Researcher: The target is a thioredoxin family protein from Alphaproteobacteria.

Target sequence: MLSACATTTAPQSHAPDAVPHAEGAIYDPSIDASAAVDAALAQAAADDKRVLLVMGANWCQDSRALASYLMEPALAAELDANFETVFVNVGLPQTGDGYNLDIAERFGVSPEGTPNVLLLNSEGELLNSQDNAVSWRNSASRTSADVLEVLQGWSAK

Starting nanobody, numbered sequentially: EVQLVESGGGVVQPGGSLRLSCAASGFIYYYDLFSWVRQAPGKGPEWVSAIIWGIGETYYADSVKGRFTISRDNSKNTLYLQMNSLRPEDTALYYCAKDIVSSDGWTPDISSQGTLVTVSS

Computed backbone of the complex, before any changes:
């Protein structure tokens, strides 16, 4: 069974609870996520970039913290330059109403908690691992500098 | 700290309706998750419905979709569960809950004591 959000101890110096998005939802539940992923893969092939698939939930503090870090100017610039990024809403598995979880399984990741981060090449091959992908459920315990360093490492390959 | 007090339980015939209320005291944050959880006799807890307070994103268990509606009234700090077309299998202790403790993924951070709903003819 998928666990809910993994959180860490306070204080968190960089994990705001309110991140502005259109319509107030950081992970937009109205998007056709499978279509967005397919479009990102096609664009990544055209631009010789990688796809960063960020799978999270708006109720989850770690999911919000990660999205907030990725919106900081330096991280946003890194994403824009080097990745095709897709944010995917995964719902609330506790009701049995998790959705889009099949997308992670499509790329060989069995989701555990939220968020999960998949690094894909333009052919849809997973470049990080199952263990790395699910480790992001601790995102609120990371710093924006740590996340930027990871992204820079991922873009260099 | 938020405290939760629920009300609205009772006895109803199959096909009937009930509305549960859950009054929250204290400050509610934009992304706080509020849930209704039920526990039938001899069974484990079942997460029935949830709403993210600020954005209004809702979730429902398959067993209640189309029959139950979760909502909240921000001016009253109150969470609601409208239960229509009730069935005997909906008989349970219903409680409201806020957030989820990350250590096991299934334990609410805060929960109310519960109100009994009995559906019988």

Modeller: All structures and binding changes here are computational predictions, not measurements.

Researcher: The first mutant has I52H, Y59K and G105L. Binder Ile52 touches target Asn58 and Trp59, binder Tyr59 meets target Trp59, Gly91, Leu92 and Tyr99, and the binder's Gly105 backbone hydrogen-bonds to target Gln94. What happens?

Modeller: It is predicted to bind far worse than the start, which remains the parent. No reliable pose emerges. Polar side chains may suit the greasy patch around target Trp59 poorly.

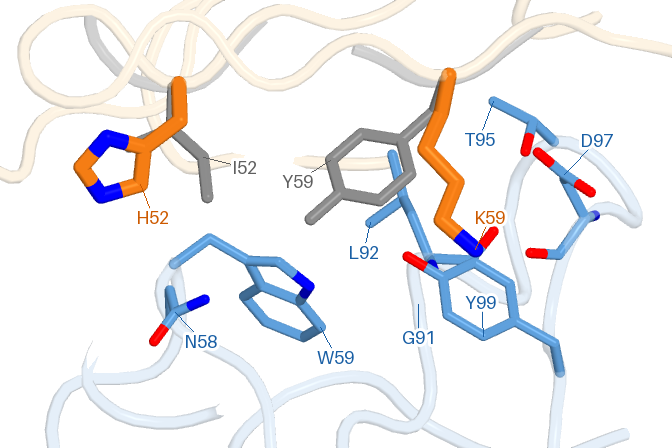
Y59K and I52H on the parent's pose, old side chains gray and new orange, with target residues including Asn58, Trp59 and Leu92 blue. Throughout, dashed lines are the polar contacts of just the one model drawn; a bond that most other predictions lack is treated as absent in the text.

Researcher: What about Y31D, I52F and S102Q? Binder Tyr31 hydrogen-bonds to the target's Gly24 backbone and touches its Ile26, Asn58 and Arg64. Binder Ile52 meets target Asn58 and Trp59, and binder Ser102 target Ala6.

Modeller: The calculation strongly disfavors them. The binder's placement becomes uncertain, perhaps because aspartate cannot span tyrosine's contacts or phenylalanine crowds its site.

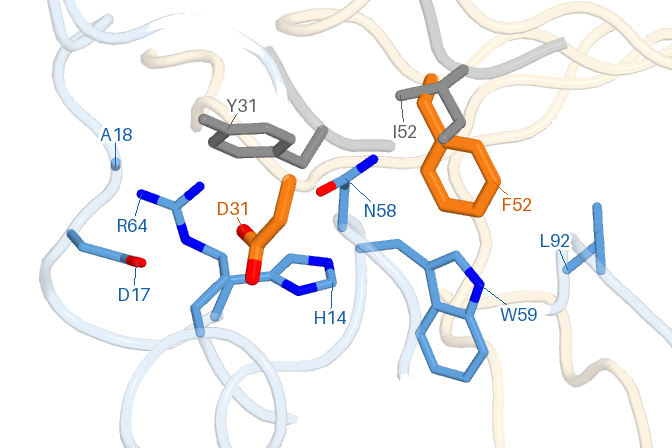
Y31D and I52F with target Asn58, Trp59 and Arg64.

Researcher: And Y31Q with Y59K, replacing the tyrosines that meet target Gly24 and Leu92?

Modeller: That is expected to hurt greatly. In a different pose, binder Gln31 touches target Arg64 and Ala67, while binder Lys59 keeps only target Trp59. The rings probably help orient the binder.

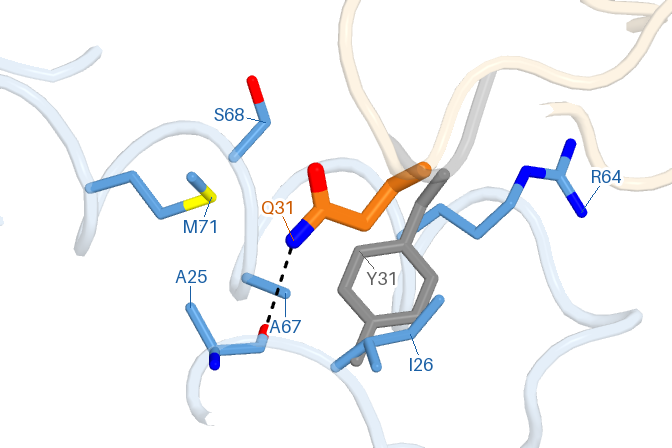
Y31Q overlaid in the new pose, with target Arg64 and Ala67.

Researcher: How do L33A and W106F fare? Binder Leu33 lies against target Trp59 and Leu92, and binder Trp106 against target Met1 and Gln94.

Modeller: They are computed to be unfavorable. The binder shifts, its Ala33 makes no lasting contact, and its Phe106 meets target Trp59 and Leu92. Binder Tyr31 and Ile52 both leave target Asn58, which may contribute.

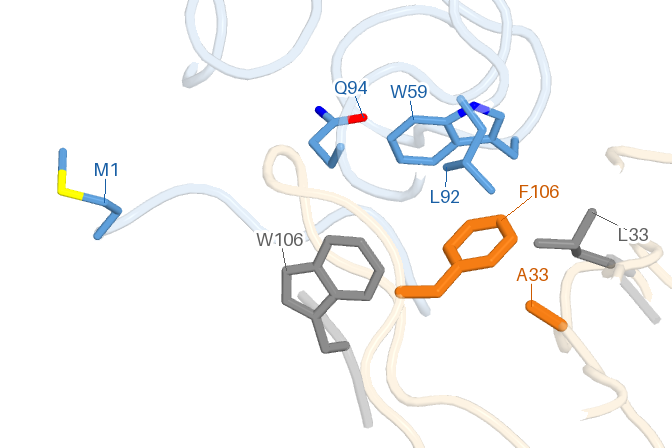
L33A and W106F with target Met1, Trp59, Leu92 and Gln94.

Researcher: L33D replaces that same leucine, alongside I55V, where the isoleucine touches target Gly24, Ala25 and Asn58. The result?

Modeller: This mutant is predicted to bind better and becomes the parent. Binder Asp33 has no stable partner, and Val55 keeps only target Ala25. However, a shift brings binder Tyr29, Tyr30 and Trp47 against target His14, Gly24 and Leu92, respectively. The gain may come from that repositioning.

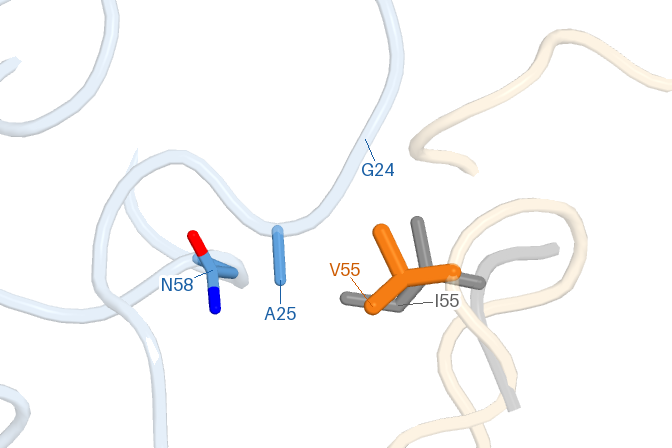
I55V with target Gly24, Ala25 and Asn58.

Researcher: What of Y59M and D104R? Binder Tyr59 now touches target Gly91, Leu92 and Asp97, while binder Asp104 grazes target Thr8.

Modeller: The pair is predicted to be highly deleterious. There is no dependable pose; flexible methionine may be a poor substitute for a flat ring.

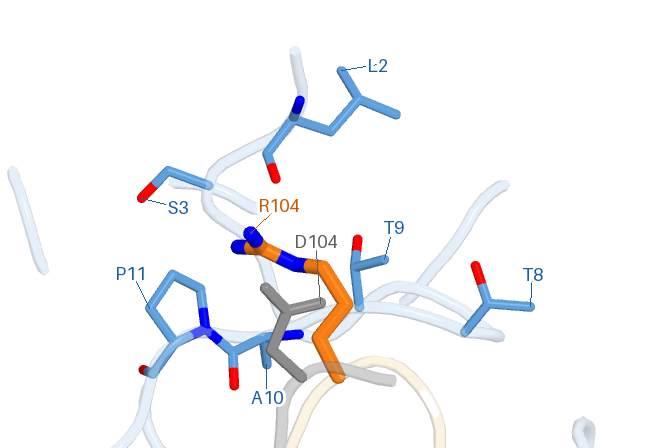
D104R on the parent's pose, with target Thr8 and Thr9.

Researcher: Suppose that aspartate gets D104W, together with Y30R. Binder Tyr30 contacts target Glu23 and Gly24, hydrogen-bonding to the latter's backbone.

Modeller: Predicted binding is much worse. In a shifted pose, binder Arg30 keeps the hydrogen bond but loses the packing, and binder Trp104 reaches target Ser3 and Gln94. The tyrosine ring may matter beyond its hydrogen bond.

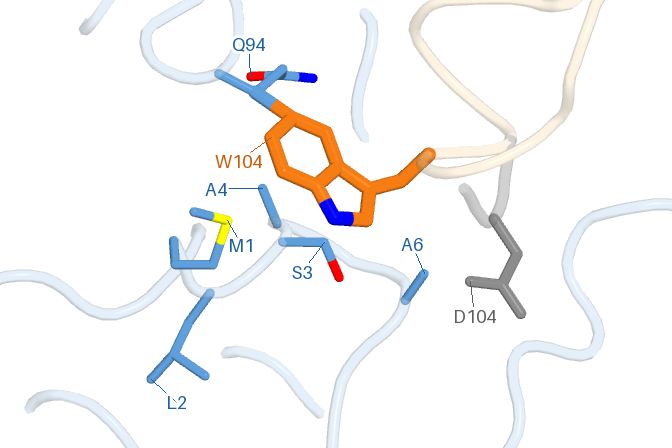
D104W overlaid in the new pose, with target Ser3 and Gln94.

Researcher: And D99L with D109S? Binder Asp99 only brushes target His14, and binder Asp109 has no consistent target contact.

Modeller: They are strongly disfavored by the calculation. No pose is trustworthy, and the parent's contacts do not explain why.

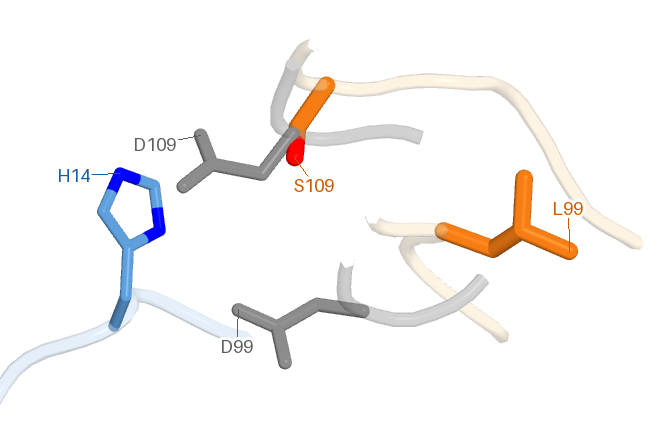
D99L and D109S on the parent's pose, with target His14.

Researcher: How about Y29L and T58L? Binder Tyr29 rests on target His14 and Pro16, and binder Thr58 skims target Asp97.

Modeller: These are expected to hurt badly. The binder cannot be placed reliably. Lost aromatic packing or leucine beside a charged residue could be responsible.

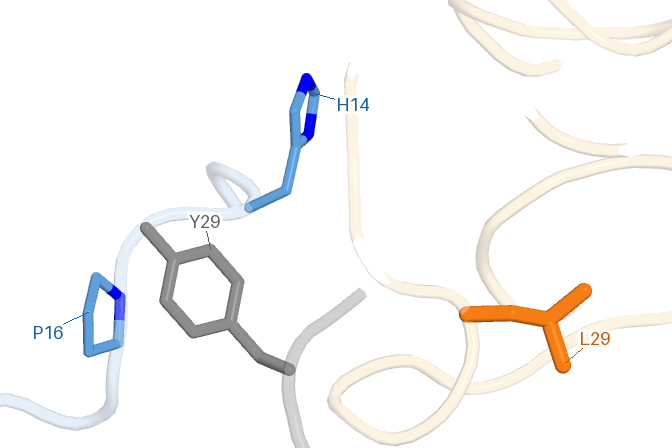
Y29L on the parent's pose, with target His14 and Pro16.

Researcher: Consider E57G and D104K. Binder Glu57 touches target Pro29 and hydrogen-bonds to target Asn58 and Asn89; binder Asp104 grazes target Thr8.

Modeller: The mutant is computed to be very unfavorable. Its pose is unresolved. Glycine has no side chain to accept hydrogen bonds from those asparagines, a plausible cost, though lysine may contribute.

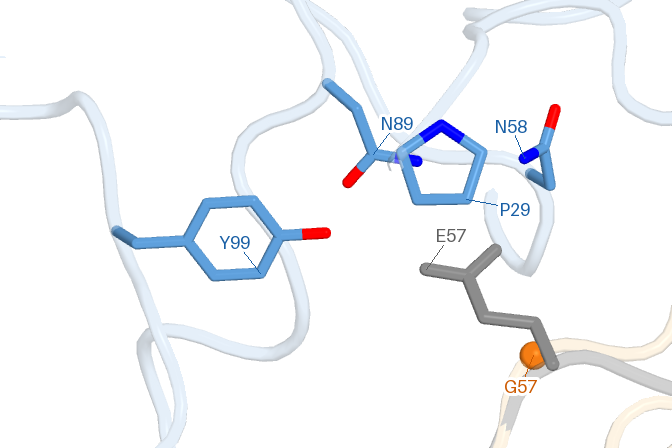
E57G on the parent's pose, with target Pro29, Asn58 and Asn89.

Researcher: What about D33L, D104Y and W106F? Binder Asp33 lacks a stable partner, Asp104 brushes target Thr8, and Trp106 touches target Thr95.

Modeller: The calculation favors this mutant, making it the parent. Binder Leu33 regains target Trp59 and Leu92, while neither new aromatic holds a contact. Binder Tyr29 gains a hydrogen bond to target Asp17, and binder Trp47 reaches target Asp97. Covering the hydrophobic patch may help, but no replacement is isolated.

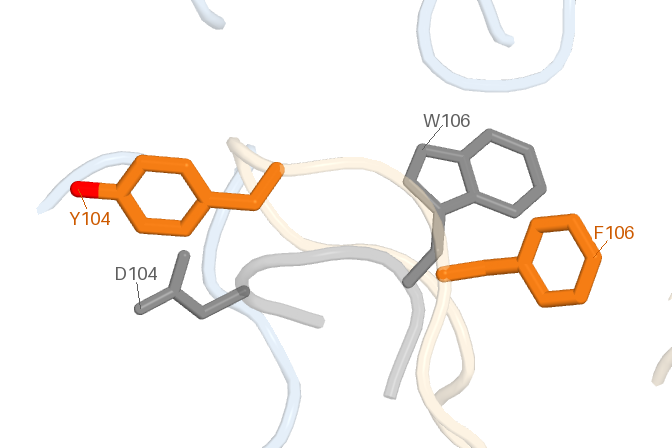
D104Y and W106F overlaid in the new pose, with no target residue close enough to draw.

Researcher: And Y30S with V101A? Binder Tyr30 still holds target Glu23 and Gly24, and binder Val101 touches target Gln94.

Modeller: They are predicted to be strongly deleterious. The binder moves, its Ser30 merely skims target Asp17, and its Ala101 meets target Trp59. Binder Tyr31 loses its hydrogen bond to target Gly24, suggesting that smaller side chains unsettle neighbouring contacts.

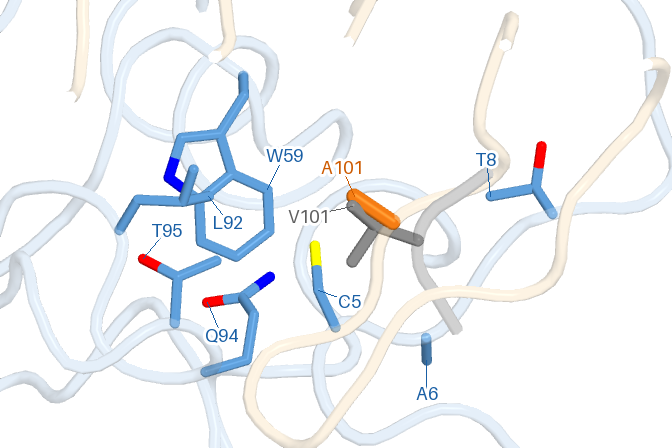
V101A with target Trp59, Leu92 and Gln94.

Researcher: How do Y29N, I52M and V101S compare? Binder Tyr29 contacts target Pro16 and Asp17, Ile52 meets target Asn58 and Trp59, and Val101 target Gln94.

Modeller: The mutant is predicted to bind far worse. Methionine preserves isoleucine's contacts in a shifted pose, but binder Asn29 and Ser101 disengage, so these small polar residues seem the likelier cause.

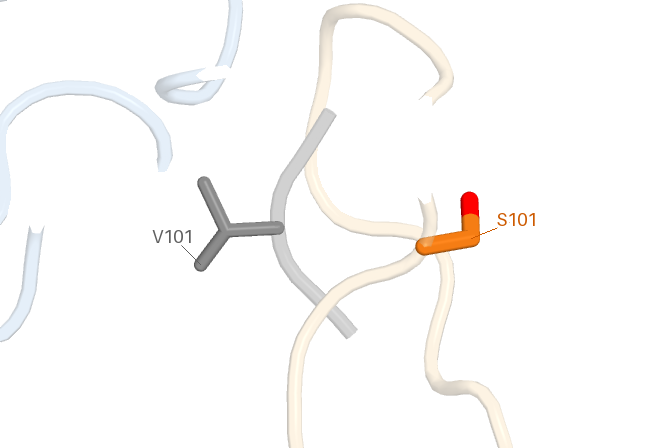
V101S overlaid in the new pose, with no target residue close enough to draw.

Researcher: What if Y30R, at the tyrosine against target Glu23 and Gly24, accompanies D99T, at an aspartate now without a target partner?

Modeller: That is heavily disfavored by the calculation. Binder Arg30 hardly reaches target Gly24, the threonine stays unengaged, and binder Tyr29 and Tyr31 lose hydrogen bonds as the pose moves. Binder Tyr30 may brace this loop.

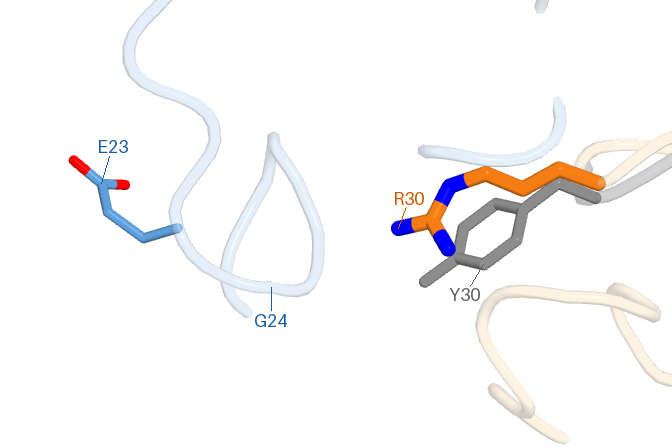
Y30R with target Glu23 and Gly24.

Researcher: And V55I with V101I? These binder valines touch target Ala25 and Gln94, respectively.

Modeller: The pair is expected to help, and this becomes the parent. Binder Ile55 regains target Gly24 and Asn58, and binder Ile101 spans target Trp59, Leu92, Gln94 and Thr95. Slightly larger branched side chains probably fill space better, outweighing binder Tyr29's lost hydrogen bond.

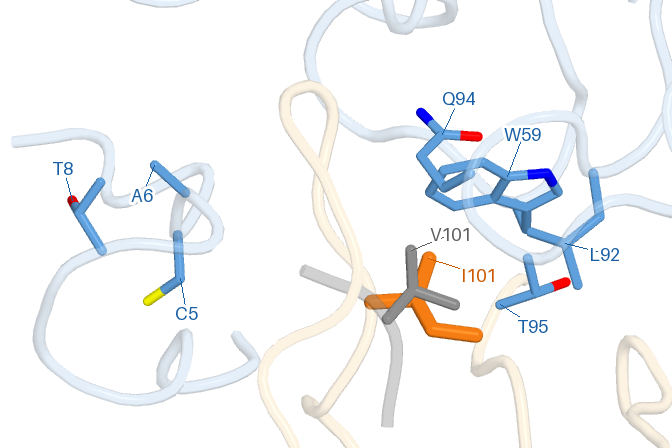
V101I with target Trp59, Leu92, Gln94 and Thr95.

Researcher: What of Y104Q and G105T? Binder Tyr104 now leans on target Arg137, and binder Gly105 lightly touches target Gln94.

Modeller: They are computed to be highly unfavorable. Neither new residue holds a contact, and the shifted binder loses its Ser102 backbone hydrogen bond to target Gln94. The loop may need glycine's flexibility, the ring against arginine, or both.

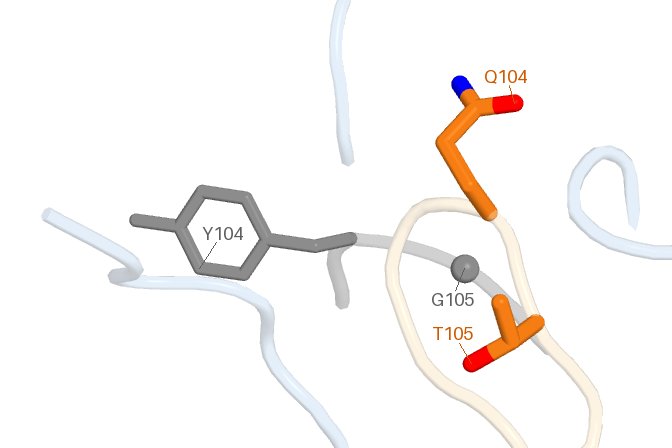
Y104Q and G105T overlaid in the new pose, with no target residue close enough to draw.

Researcher: How about Y29K and Y59W? Binder Tyr29 now lacks a regular partner, while binder Tyr59 meets target Trp59, Gly91, Leu92 and Asp97.

Modeller: This is predicted to bind worse. The new tryptophan keeps those partners, but the pose moves and binder Leu33 loses target Leu92. The larger ring may nudge the binder aside.

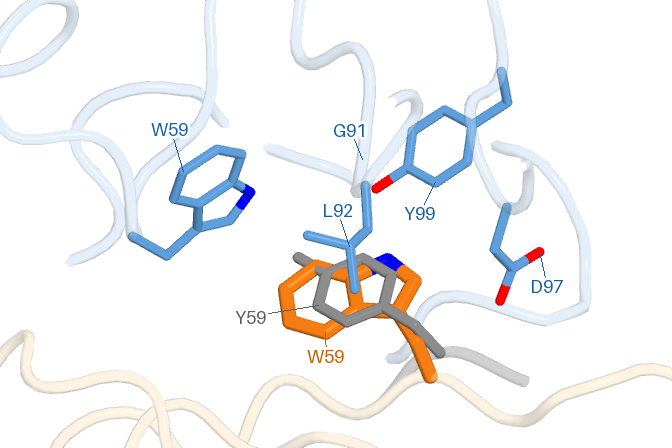
Y59W with target Trp59, Gly91, Leu92 and Asp97.

Researcher: And S102T with F106W? The binder's Ser102 backbone hydrogen-bonds to target Gln94, and its Phe106 touches target Thr95.

Modeller: They are predicted to be roughly neutral, so the parent stays. Both contacts persist, probably because one uses the backbone and the other accepts either ring.

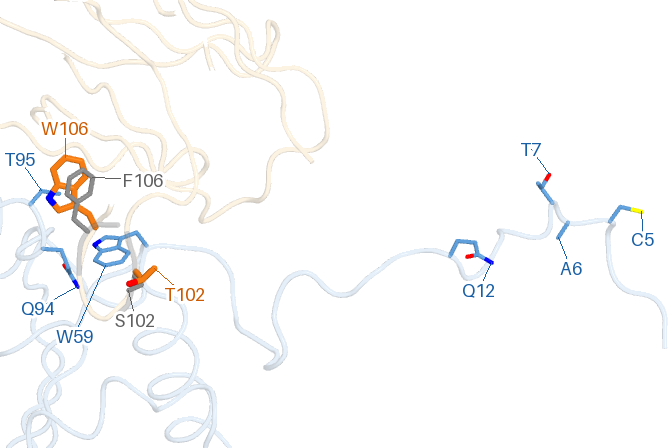
S102T and F106W with target Gln94 and Thr95.

Researcher: Which design ranks highest overall?

Modeller: The parent produced by V55I and V101I, predicted to bind far better than the start. With positions 33 and 55 back at their starting residues, its net replacements are V101I, D104Y and W106F.

Its sequence: EVQLVESGGGVVQPGGSLRLSCAASGFIYYYDLFSWVRQAPGKGPEWVSAIIWGIGETYYADSVKGRFTISRDNSKNTLYLQMNSLRPEDTALYYCAKDIISSYGFTPDISSQGTLVTVSS

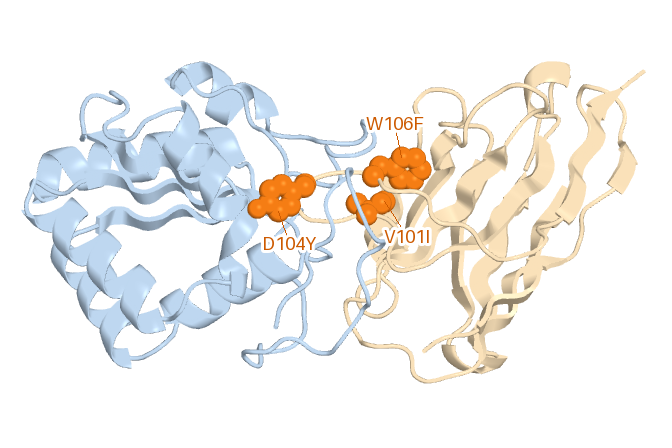
The whole final complex, target pale blue and binder pale orange, with V101I, D104Y and W106F as orange spheres.

Researcher: What does this target want from a binder?

Modeller: The predictions favor hydrophobic cover around target Trp59 and Leu92, supplied by binder Leu33, Trp47, Ile52, Tyr59 and Ile101. Around target Gly24, they favor binder Tyr30, Tyr31 and Ile55.

Polar contacts complete the modelled interface. Binder Glu57 hydrogen-bonds to target Asn58, Asn89 and Tyr99, and binder Lys65 forms a salt bridge with target Asp97. Binder Ser102 and Ser103 hold target Gln94 through their backbones, with Ser103 also bonding to target Asp62 and Thr114.

Because replacements come in groups, individual effects remain inferences. Still, the predictions argue against removing the binder's rings at 30, 31 and 59, shrinking 57 or 101, enlarging Gly105, or assuming that a residue with little target contact, such as binder Asp99, is free to change.